Scientist: This site on the dipteran protein enhancer of rudimentary-like poses a mixed chemical problem: its helices expose hydrophobic side chains among charged ones, beside a loop rich in lysine and arginine. An antibody Fv has to cover the first kind while accommodating the charges.

The target is: MSHTILLVQPGACPQSRTFCDYESLNECMEGVCKSYEDHLKKLYPNKRTIKYEIGQLFDFIDTMRDICCLVYQKTTRTYAPFNKKWIKDKLYVMLRSAS

The starting Fv is: VH: EVQLVQSGAEVKKPGASVKVSCKASGYTFTDFNIHWVRQAPGQGLEWIGYIDPDDGDTTYARKFQGRVTMTADTSTSTVYMELSSLRSEDTAVYYCARNDNKGIPYFLYWGQGTLVTVSS VL: DVQVTQSPSSLSASVGDRVTITCRSSQSLKLSEYYHGLSWYLHKPGKAPQLLIYEASTRASGVPDRFSGSGSGTDFTLTISSLQPEDFATYYCQQYRTSPLTFGQGTKVEIK

In silico complex, binder last:
């Protein structure tokens, strides 16, 4: 389990900056998906379940002014920073594994 | 195992409609979109659109907007594609297909195909 | 809409030949640093299309090692290292980066 801090600036306004922390990288990646799912629920409140294509999620992530995460590294006892491209790679693998 | 079984061949006149069925089995029907793809004689594969069987939401390729209607019957695990105002150019084999994984639309699972012939 | 164009439209080859088919996209198919939204299919008359490659380079389960995919961004290649009798078919690339989904026009591989 690697403690993970997600840092987000959704729009141009610096006051929109926020962070969330998670007990693991997987929980953080699920949190990113949930953020998009919540966005879709606001757009389409009559849907029983939310389905989306991978490109739609990644386009949503690209609308954010900034997104990155800090992942705890047991071996060095430090937090390593990871950017949007790395986050997308992890999301792709996670969603590909979902059945 | 996942299976998609389509209705039989159809012969139609120009201006008519055709409704092709695709019965799904081996998985939870409402969990995956069903896509439709066709191949006209001497032509390549052409994507028509998809339906979300959970709520009936559809997305159609622009070329077919206004002529195609997709529906789903969850009680029979069957998707239907109806194409109206048929032309000779609509003569093709029509396939239903399902994503291999949720949300990533490459197609491992395909129906056997349904030949629709529109006499000119 | 994203267009994908295959080359050549047809080719003749013998059993044992190395065959290369290209697919070019009008826009980048990059999803992330390592994954691209491009798949390859084999199609024979009277049969459903068969998935060969997804993610540009990942072989689908049960597909022989002679099939390989490569490329990135807008330029992609399907290679058959040693053509077998069952490989005479039409091959299609398909992009799934962006809706609407689009297929290449196909490449027919014929016996010489």
């Amino acid at each position: 389990m690697s403690h993970t801090i997600l840092l987000v600036q959704p729009g141009a306004c610096p006051q929109s900056r926020t962070f969330c922390d998670y007990e693991s990288l997987n929980e953080c990646m699920e949190g990113v998906c949930k953020s998009y799912e919540d966005h879709l629920k606001k757009l389409y409140p009559n849907k029983r379940t939310i389905k989306y294509e991978i490109g739609q999620l990644f386009d949503f992530i690209d609308t954010m002014r900034d997104i990155c995460c800090l992942v705890y590294q047991k071996t060095t006892r430090t937090y390593a920073p990871f950017n949007k491209k790395w986050i997308k790679d992890k999301l792709y693998v996670m969603l590909r594994s979902a059945s | 195992e996942v299976q998609l079984v389509q209705s039989g061949a159809e012969v139609k006149k120009p201006g008519a409609s055709v409704k092709v069925s695709c019965k799904a089995s081996g998985y939870t029907f409402t969990d995956f979109n069903i896509h439709w793809v066709r191949q006209a004689p001497g032509q390549g594969l052409e994507w028509i659109g998809y339906i979300d069987p959970d709520d009936g939401d559809t997305t159609y390729a622009r070329k077919f907007q206004g002529r195609v209607t997709m529906t789903a019957d969850t009680s029979t695990s069957t998707v239907y594609m109806e194409l109206s105002s048929l032309r000779s150019e609509d003569t093709a084999v029509y396939y239903c297909a399902r994503n291999d994984n949720k949300g990533i639309p490459y197609f491992l699972y395909w129906g056997q195909g349904t030949l629709v012939t529109v006499s000119s | 809409d994203v267009q994908v164009t295959q080359s050549p439209s047809s080719l003749s080859a013998s059993v044992g030949d190395r065959v290369t088919i290209t697919c070019r996209s009008s826009q980048s198919l990059k999803l992330s640093e390592y994954y691209h939204g491009l798949s390859w299919y084999l199609h024979k008359p009277g049969k459903a299309p068969q998935l060969l490659i997804y993610e540009a380079s990942t072989r689908a389960s049960g597909v022989p090692d002679r099939f390989s995919g490569s490329g990135s961004g807008t330029d992609f290649t399907l290679t058959i290292s040693s053509l077998q009798p069952e490989d005479f078919a039409t091959y299609y690339c398909q992009q799934y980066r962006t809706s609407p989904l689009t297929f290449g026009q196909g490449t027919k591989v014929e016996i010489k």

Colleague: Every structure and outcome here comes from computational prediction, with no binding measured. Numbering is sequential along each chain; H: and L: mark the antibody's heavy and light chains, and target residues have no prefix. Each trial is compared with the reference, the best design so far.

Scientist: What does glutamate in place of H:Asp55, in CDR-H2, do?

Colleague: It is predicted to leave binding about the same. The aspartate forms a salt bridge with Lys47, whereas the longer glutamate lies against Lys47 and Arg48 and hydrogen-bonds to the backbone of Arg48 and Thr49. That looks like an even trade, and aspartate stays.

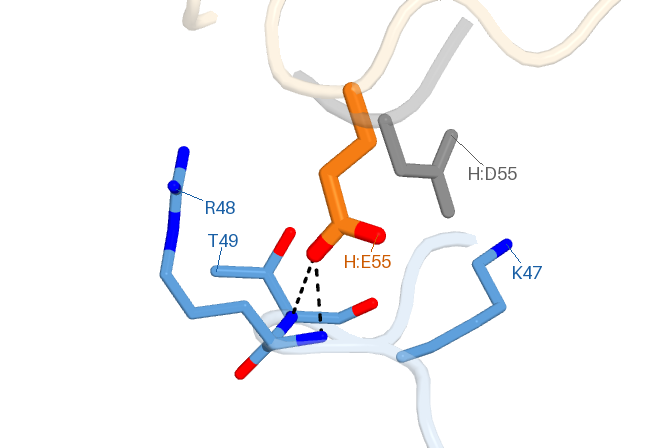
Glutamate in place of H:Asp55, with the old side chain gray, the new one orange, and target residues Lys47, Arg48 and Thr49 blue. These views use one predicted model apiece and draw its polar contacts as dashes; the text counts only contacts that most of the models share.

Scientist: And alanine in place of H:Asp31, in CDR-H1?

Colleague: Predicted binding hardly changes, so the reference stands. The aspartate only grazes Lys51, and alanine has no lasting contact, although neighbouring H:Phe32 now meets Ser99. This acid seems to contribute little.

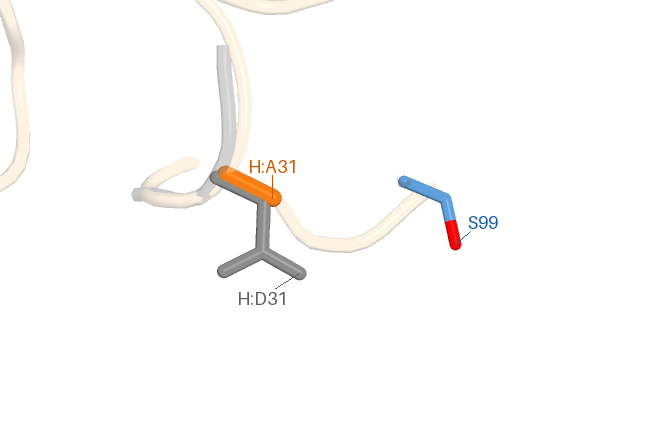
Alanine in place of H:Asp31, with the old binder overlaid on the new pose and target Ser99 shown.

Scientist: What about leucine in place of L:Tyr35, in CDR-L1?

Colleague: That is predicted to weaken binding greatly, and it is dropped. The tyrosine rests against Tyr92 and Val93 on a target helix, while the leucine variant has no reliable placement. Leucine is hydrophobic too, so the flat ring's shape may be what matters.

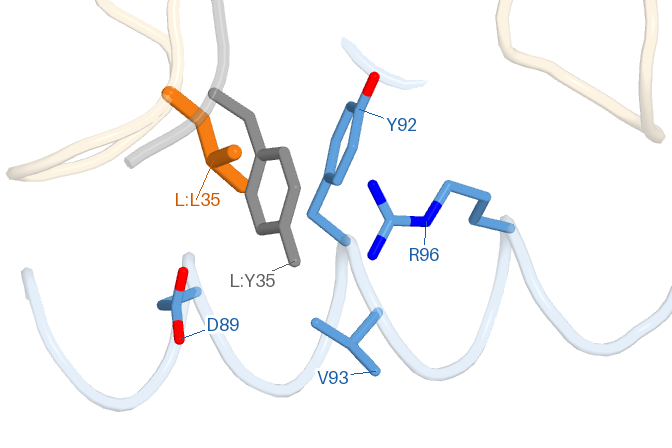
Leucine in place of L:Tyr35, with target Asp89, Tyr92, Val93 and Arg96.

Scientist: Suppose we combine tyrosine in place of H:Phe32 with valine in place of L:Leu31?

Colleague: The prediction is much weaker binding, so neither is kept. H:Phe32 in CDR-H1 only brushes Lys51, but L:Leu31 in CDR-L1 sits against Ile54, Phe58 and Tyr92. Shorter valine may fail to reach across that hydrophobic patch, though the new complex is uncertain and the two effects cannot be separated.

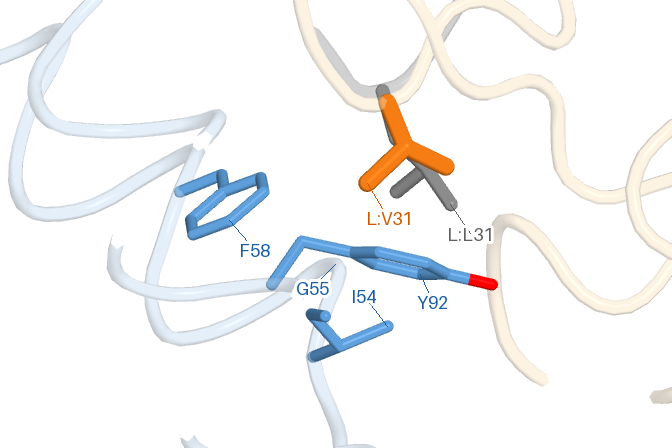
Valine in place of L:Leu31, with target Ile54, Gly55, Phe58 and Tyr92.

Scientist: How does serine in place of L:Tyr35 fare?

Colleague: It is predicted to weaken binding sharply and is set aside. No dependable arrangement emerges, but a small polar side chain presumably cannot cover Tyr92 and Val93. Like leucine, it lacks the ring.

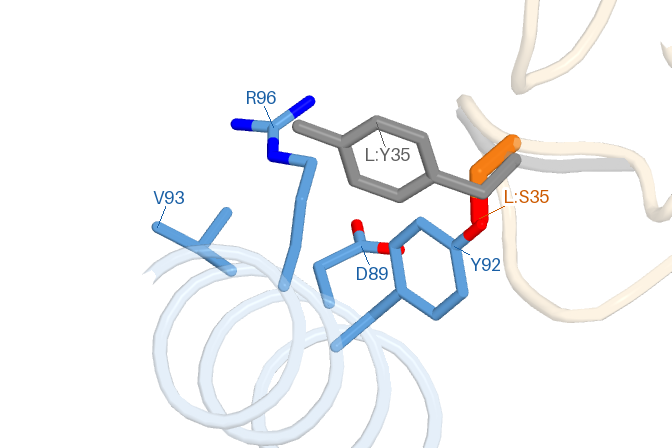
Serine in place of L:Tyr35, with target Asp89, Tyr92, Val93 and Arg96.

Scientist: What of glutamine in place of H:Asn101, together with valine in place of L:Tyr96?

Colleague: Binding is predicted to weaken, leaving the reference unchanged. The asparagine in CDR-H3 lies against Arg96, and the tyrosine in CDR-L3 scarcely reaches Tyr92. The variant's structure is too uncertain to show which substitution is responsible.

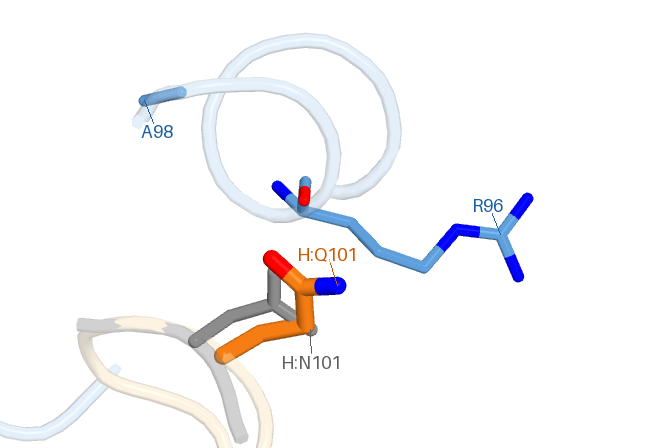
Glutamine in place of H:Asn101, with target Arg96 and Ala98.

Scientist: And arginine in place of L:Glu33, in CDR-L1?

Colleague: This is predicted to weaken binding, so glutamate stays. Its backbone hydrogen-bonds to Asp89, a bond arginine could also make in principle. The variant cannot be placed with confidence, but the reversed charge might be repelled by nearby Lys85.

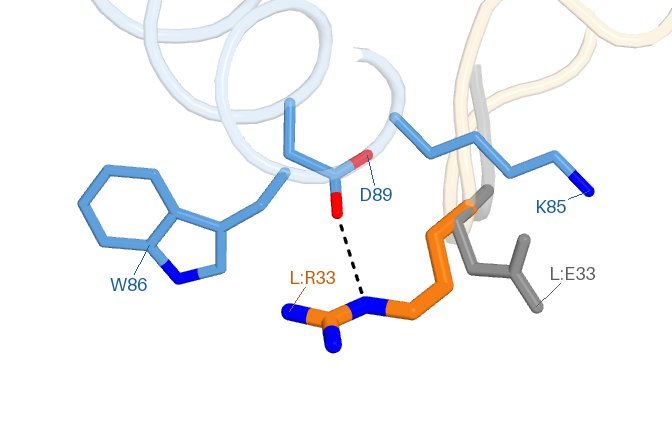
Arginine in place of L:Glu33, with target Lys85, Trp86 and Asp89.

Scientist: What happens with phenylalanine in place of L:Tyr35?

Colleague: It is predicted to strengthen binding and becomes the reference. The ring keeps its contacts with Tyr92 and Val93 and also settles against Asp89. Taken with leucine and serine, this suggests that the position suits an aromatic ring, preferably without a hydroxyl, which can be costly to remove from water.

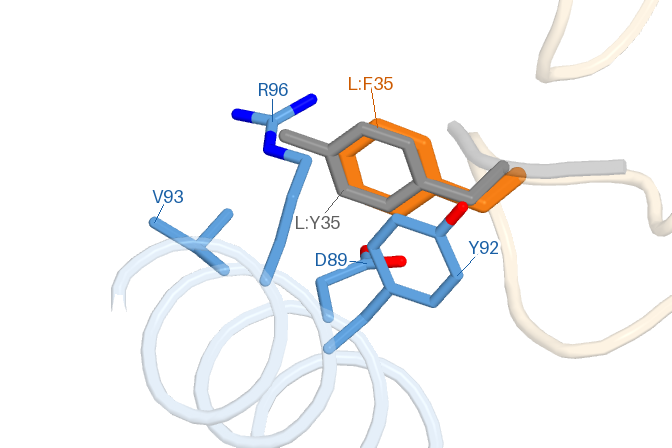
Phenylalanine in place of L:Tyr35, with target Asp89, Tyr92, Val93 and Arg96.

Scientist: How about isoleucine in place of H:Lys102, in CDR-H3?

Colleague: Stronger binding is predicted, and isoleucine is carried forward. In the reference, lysine only skims Leu95 and Ser99; isoleucine hydrogen-bonds to Ser99 through its backbone. Its branched side chain may therefore help indirectly, by steadying the loop.

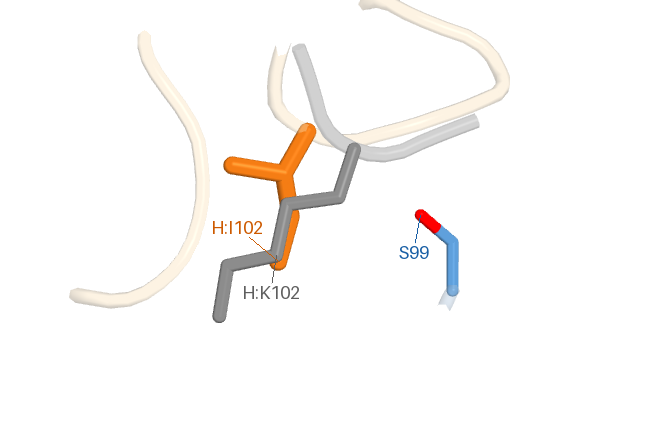
Isoleucine in place of H:Lys102, with target Ser99.

Scientist: And lysine in place of L:Tyr34, in CDR-L1?

Colleague: This substitution is predicted to strengthen binding, so it joins the reference. Both residues lie against Asp89 and hydrogen-bond to it through the backbone, while L:Glu33 gains contact with Lys85. A positive charge near Asp89 plausibly helps, although no salt bridge appears.

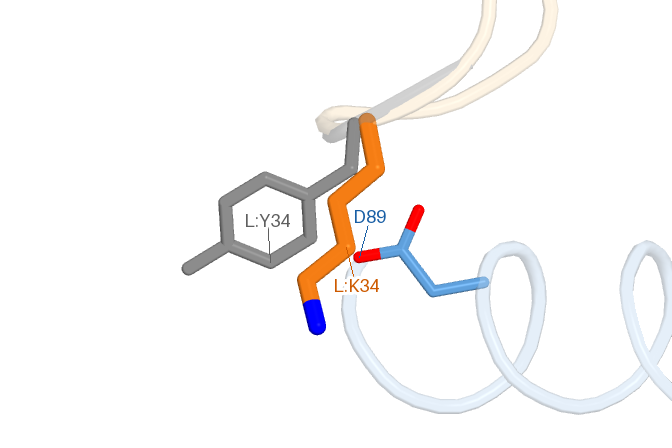
Lysine in place of L:Tyr34, with target Asp89.

Scientist: Then what about arginine in place of L:Lys34?

Colleague: Predicted binding is essentially unchanged, and lysine remains. Arginine keeps the same packing and backbone bond with Asp89, so either positive side chain seems to serve.

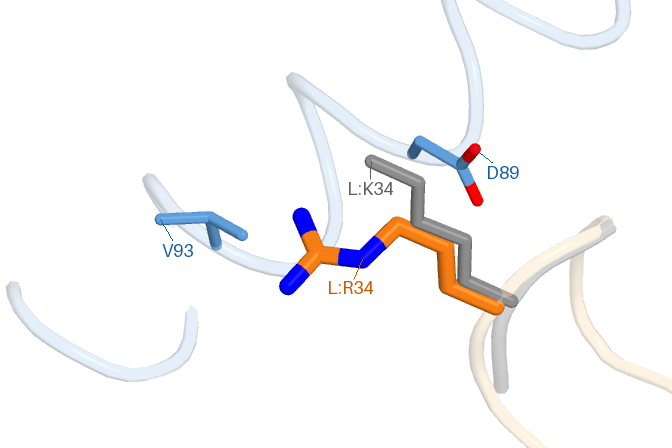
Arginine in place of L:Lys34, with target Asp89 and Val93.

Scientist: In CDR-H3, what comes of proline in place of H:Asn99 plus valine in place of H:Asn101?

Colleague: Together they are predicted to strengthen binding, and both enter the reference. Valine stays against Arg96 and Ser99 but gives up the asparagine's hydrogen bond to the Arg96 backbone. Neither H:Asn99 nor H:Pro99 touches the target consistently, so contacts do not explain the gain. Both new residues restrict backbone motion and might stiffen the loop, but neither can be credited alone.

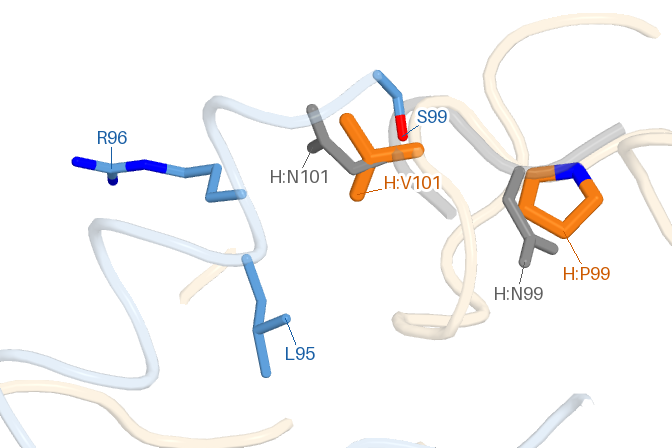
Valine in place of H:Asn101 and proline in place of H:Asn99, with target Leu95, Arg96 and Ser99.

Scientist: What about aspartate in place of L:Glu33, with tyrosine in place of L:Phe35?

Colleague: The pair is predicted to weaken binding and is not kept. Aspartate still touches Lys85 but loses the backbone bond to Asp89, and elsewhere H:Asp57 loses its packing against Lys47. Tyrosine still covers Tyr92 and Val93. The earlier comparison of these rings suggests that the hydroxyl bears some of the cost, leaving aspartate's share unclear.

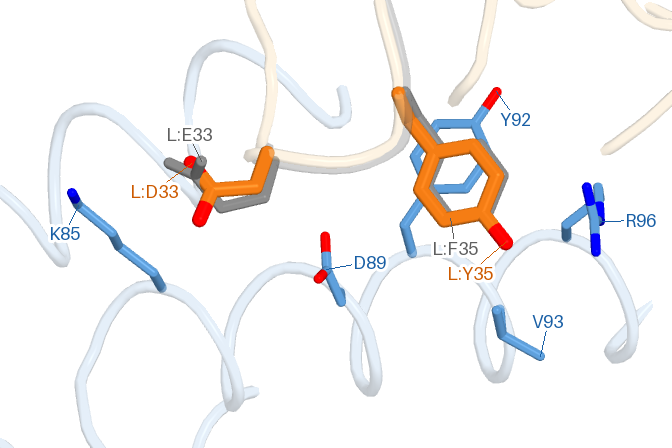
Tyrosine in place of L:Phe35 and aspartate in place of L:Glu33, with target Lys85, Asp89, Tyr92, Val93 and Arg96.

Scientist: And asparagine in place of H:Asp54, alongside lysine in place of L:Glu33?

Colleague: Weaker binding is predicted, so the reference holds. In CDR-H2, neutral asparagine keeps the hydrogen bond to Thr49 but loses aspartate's salt bridge and backbone bond with Arg48. The lysine keeps the backbone bond to Asp89 but loses contact with Lys85. Each substitution removes an acid facing a basic residue, so either could contribute.

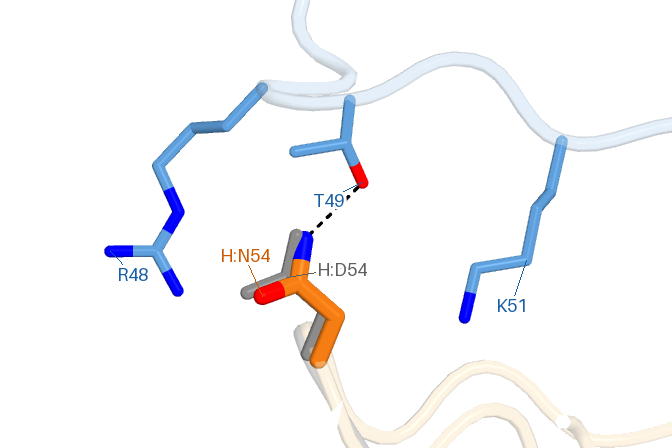
Asparagine in place of H:Asp54, with target Arg48, Thr49 and Lys51.

Scientist: What does arginine in place of L:Ser32, in CDR-L1, do?

Colleague: It is predicted to weaken binding severely, and serine stays. Serine tucks against Lys88 and Asp89 and hydrogen-bonds to the latter. Arginine yields no trustworthy complex, perhaps because it is too bulky or is repelled by Lys88.

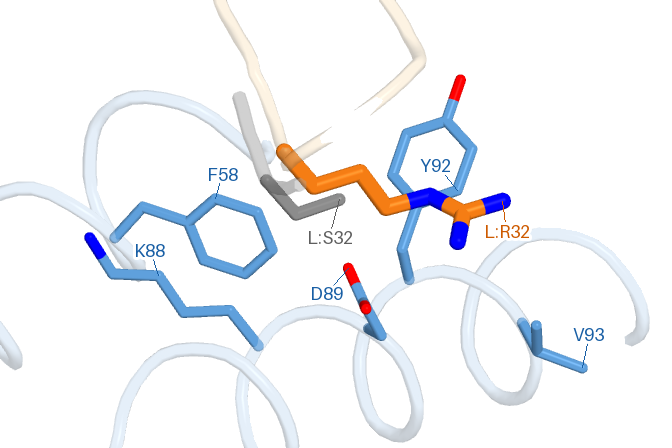
Arginine in place of L:Ser32, with target Phe58, Lys88, Asp89, Tyr92 and Val93.

Scientist: Which design ranks highest overall?

Colleague: The one carrying H:Pro99, H:Val101, H:Ile102, L:Lys34 and L:Phe35. It is predicted to bind far better than the starting Fv, with a confidently modelled interface.

Its sequence is: VH: EVQLVQSGAEVKKPGASVKVSCKASGYTFTDFNIHWVRQAPGQGLEWIGYIDPDDGDTTYARKFQGRVTMTADTSTSTVYMELSSLRSEDTAVYYCARPDVIGIPYFLYWGQGTLVTVSS VL: DVQVTQSPSSLSASVGDRVTITCRSSQSLKLSEKFHGLSWYLHKPGKAPQLLIYEASTRASGVPDRFSGSGSGTDFTLTISSLQPEDFATYYCQQYRTSPLTFGQGTKVEIK

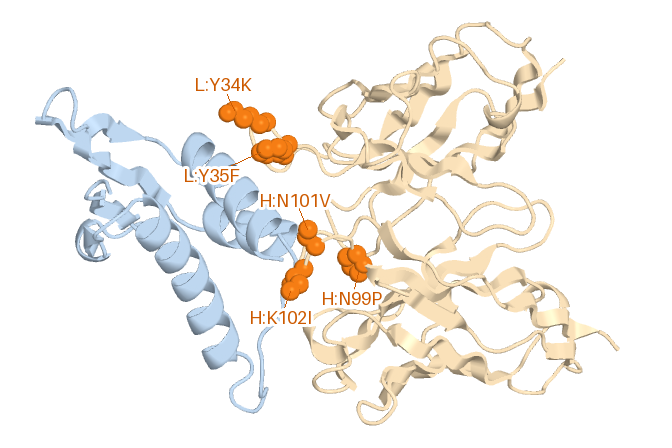
The whole final complex, with the target pale blue, the binder pale orange, and side chains that differ from the start as orange spheres.

Scientist: So what does this target want from a binder?

Colleague: The predictions favor hydrophobic cover around Tyr92: phenylalanine at L:35, accompanied by L:Leu31 and H:Ile104. Around Asp89 they favor small, hydrogen-bonding L:Ser32, glutamate at L:33, and lysine or arginine at L:34. In CDR-H3 they favor H:Ile102 and the pairing of H:Pro99 with H:Val101.

Complementary charges complete the modelled interface. H:Asp52 meets Lys51, H:Asp54 meets Arg48, and H:Asp55 and H:Asp57 meet Lys47. L:Glu55 pairs with Arg96 and L:Arg97 with Asp59, though most of these pairings go untested. The predictions favor keeping those acids opposite the basic loop, and avoiding leucine or serine at L:35, arginine at L:32, and positive charge at L:33.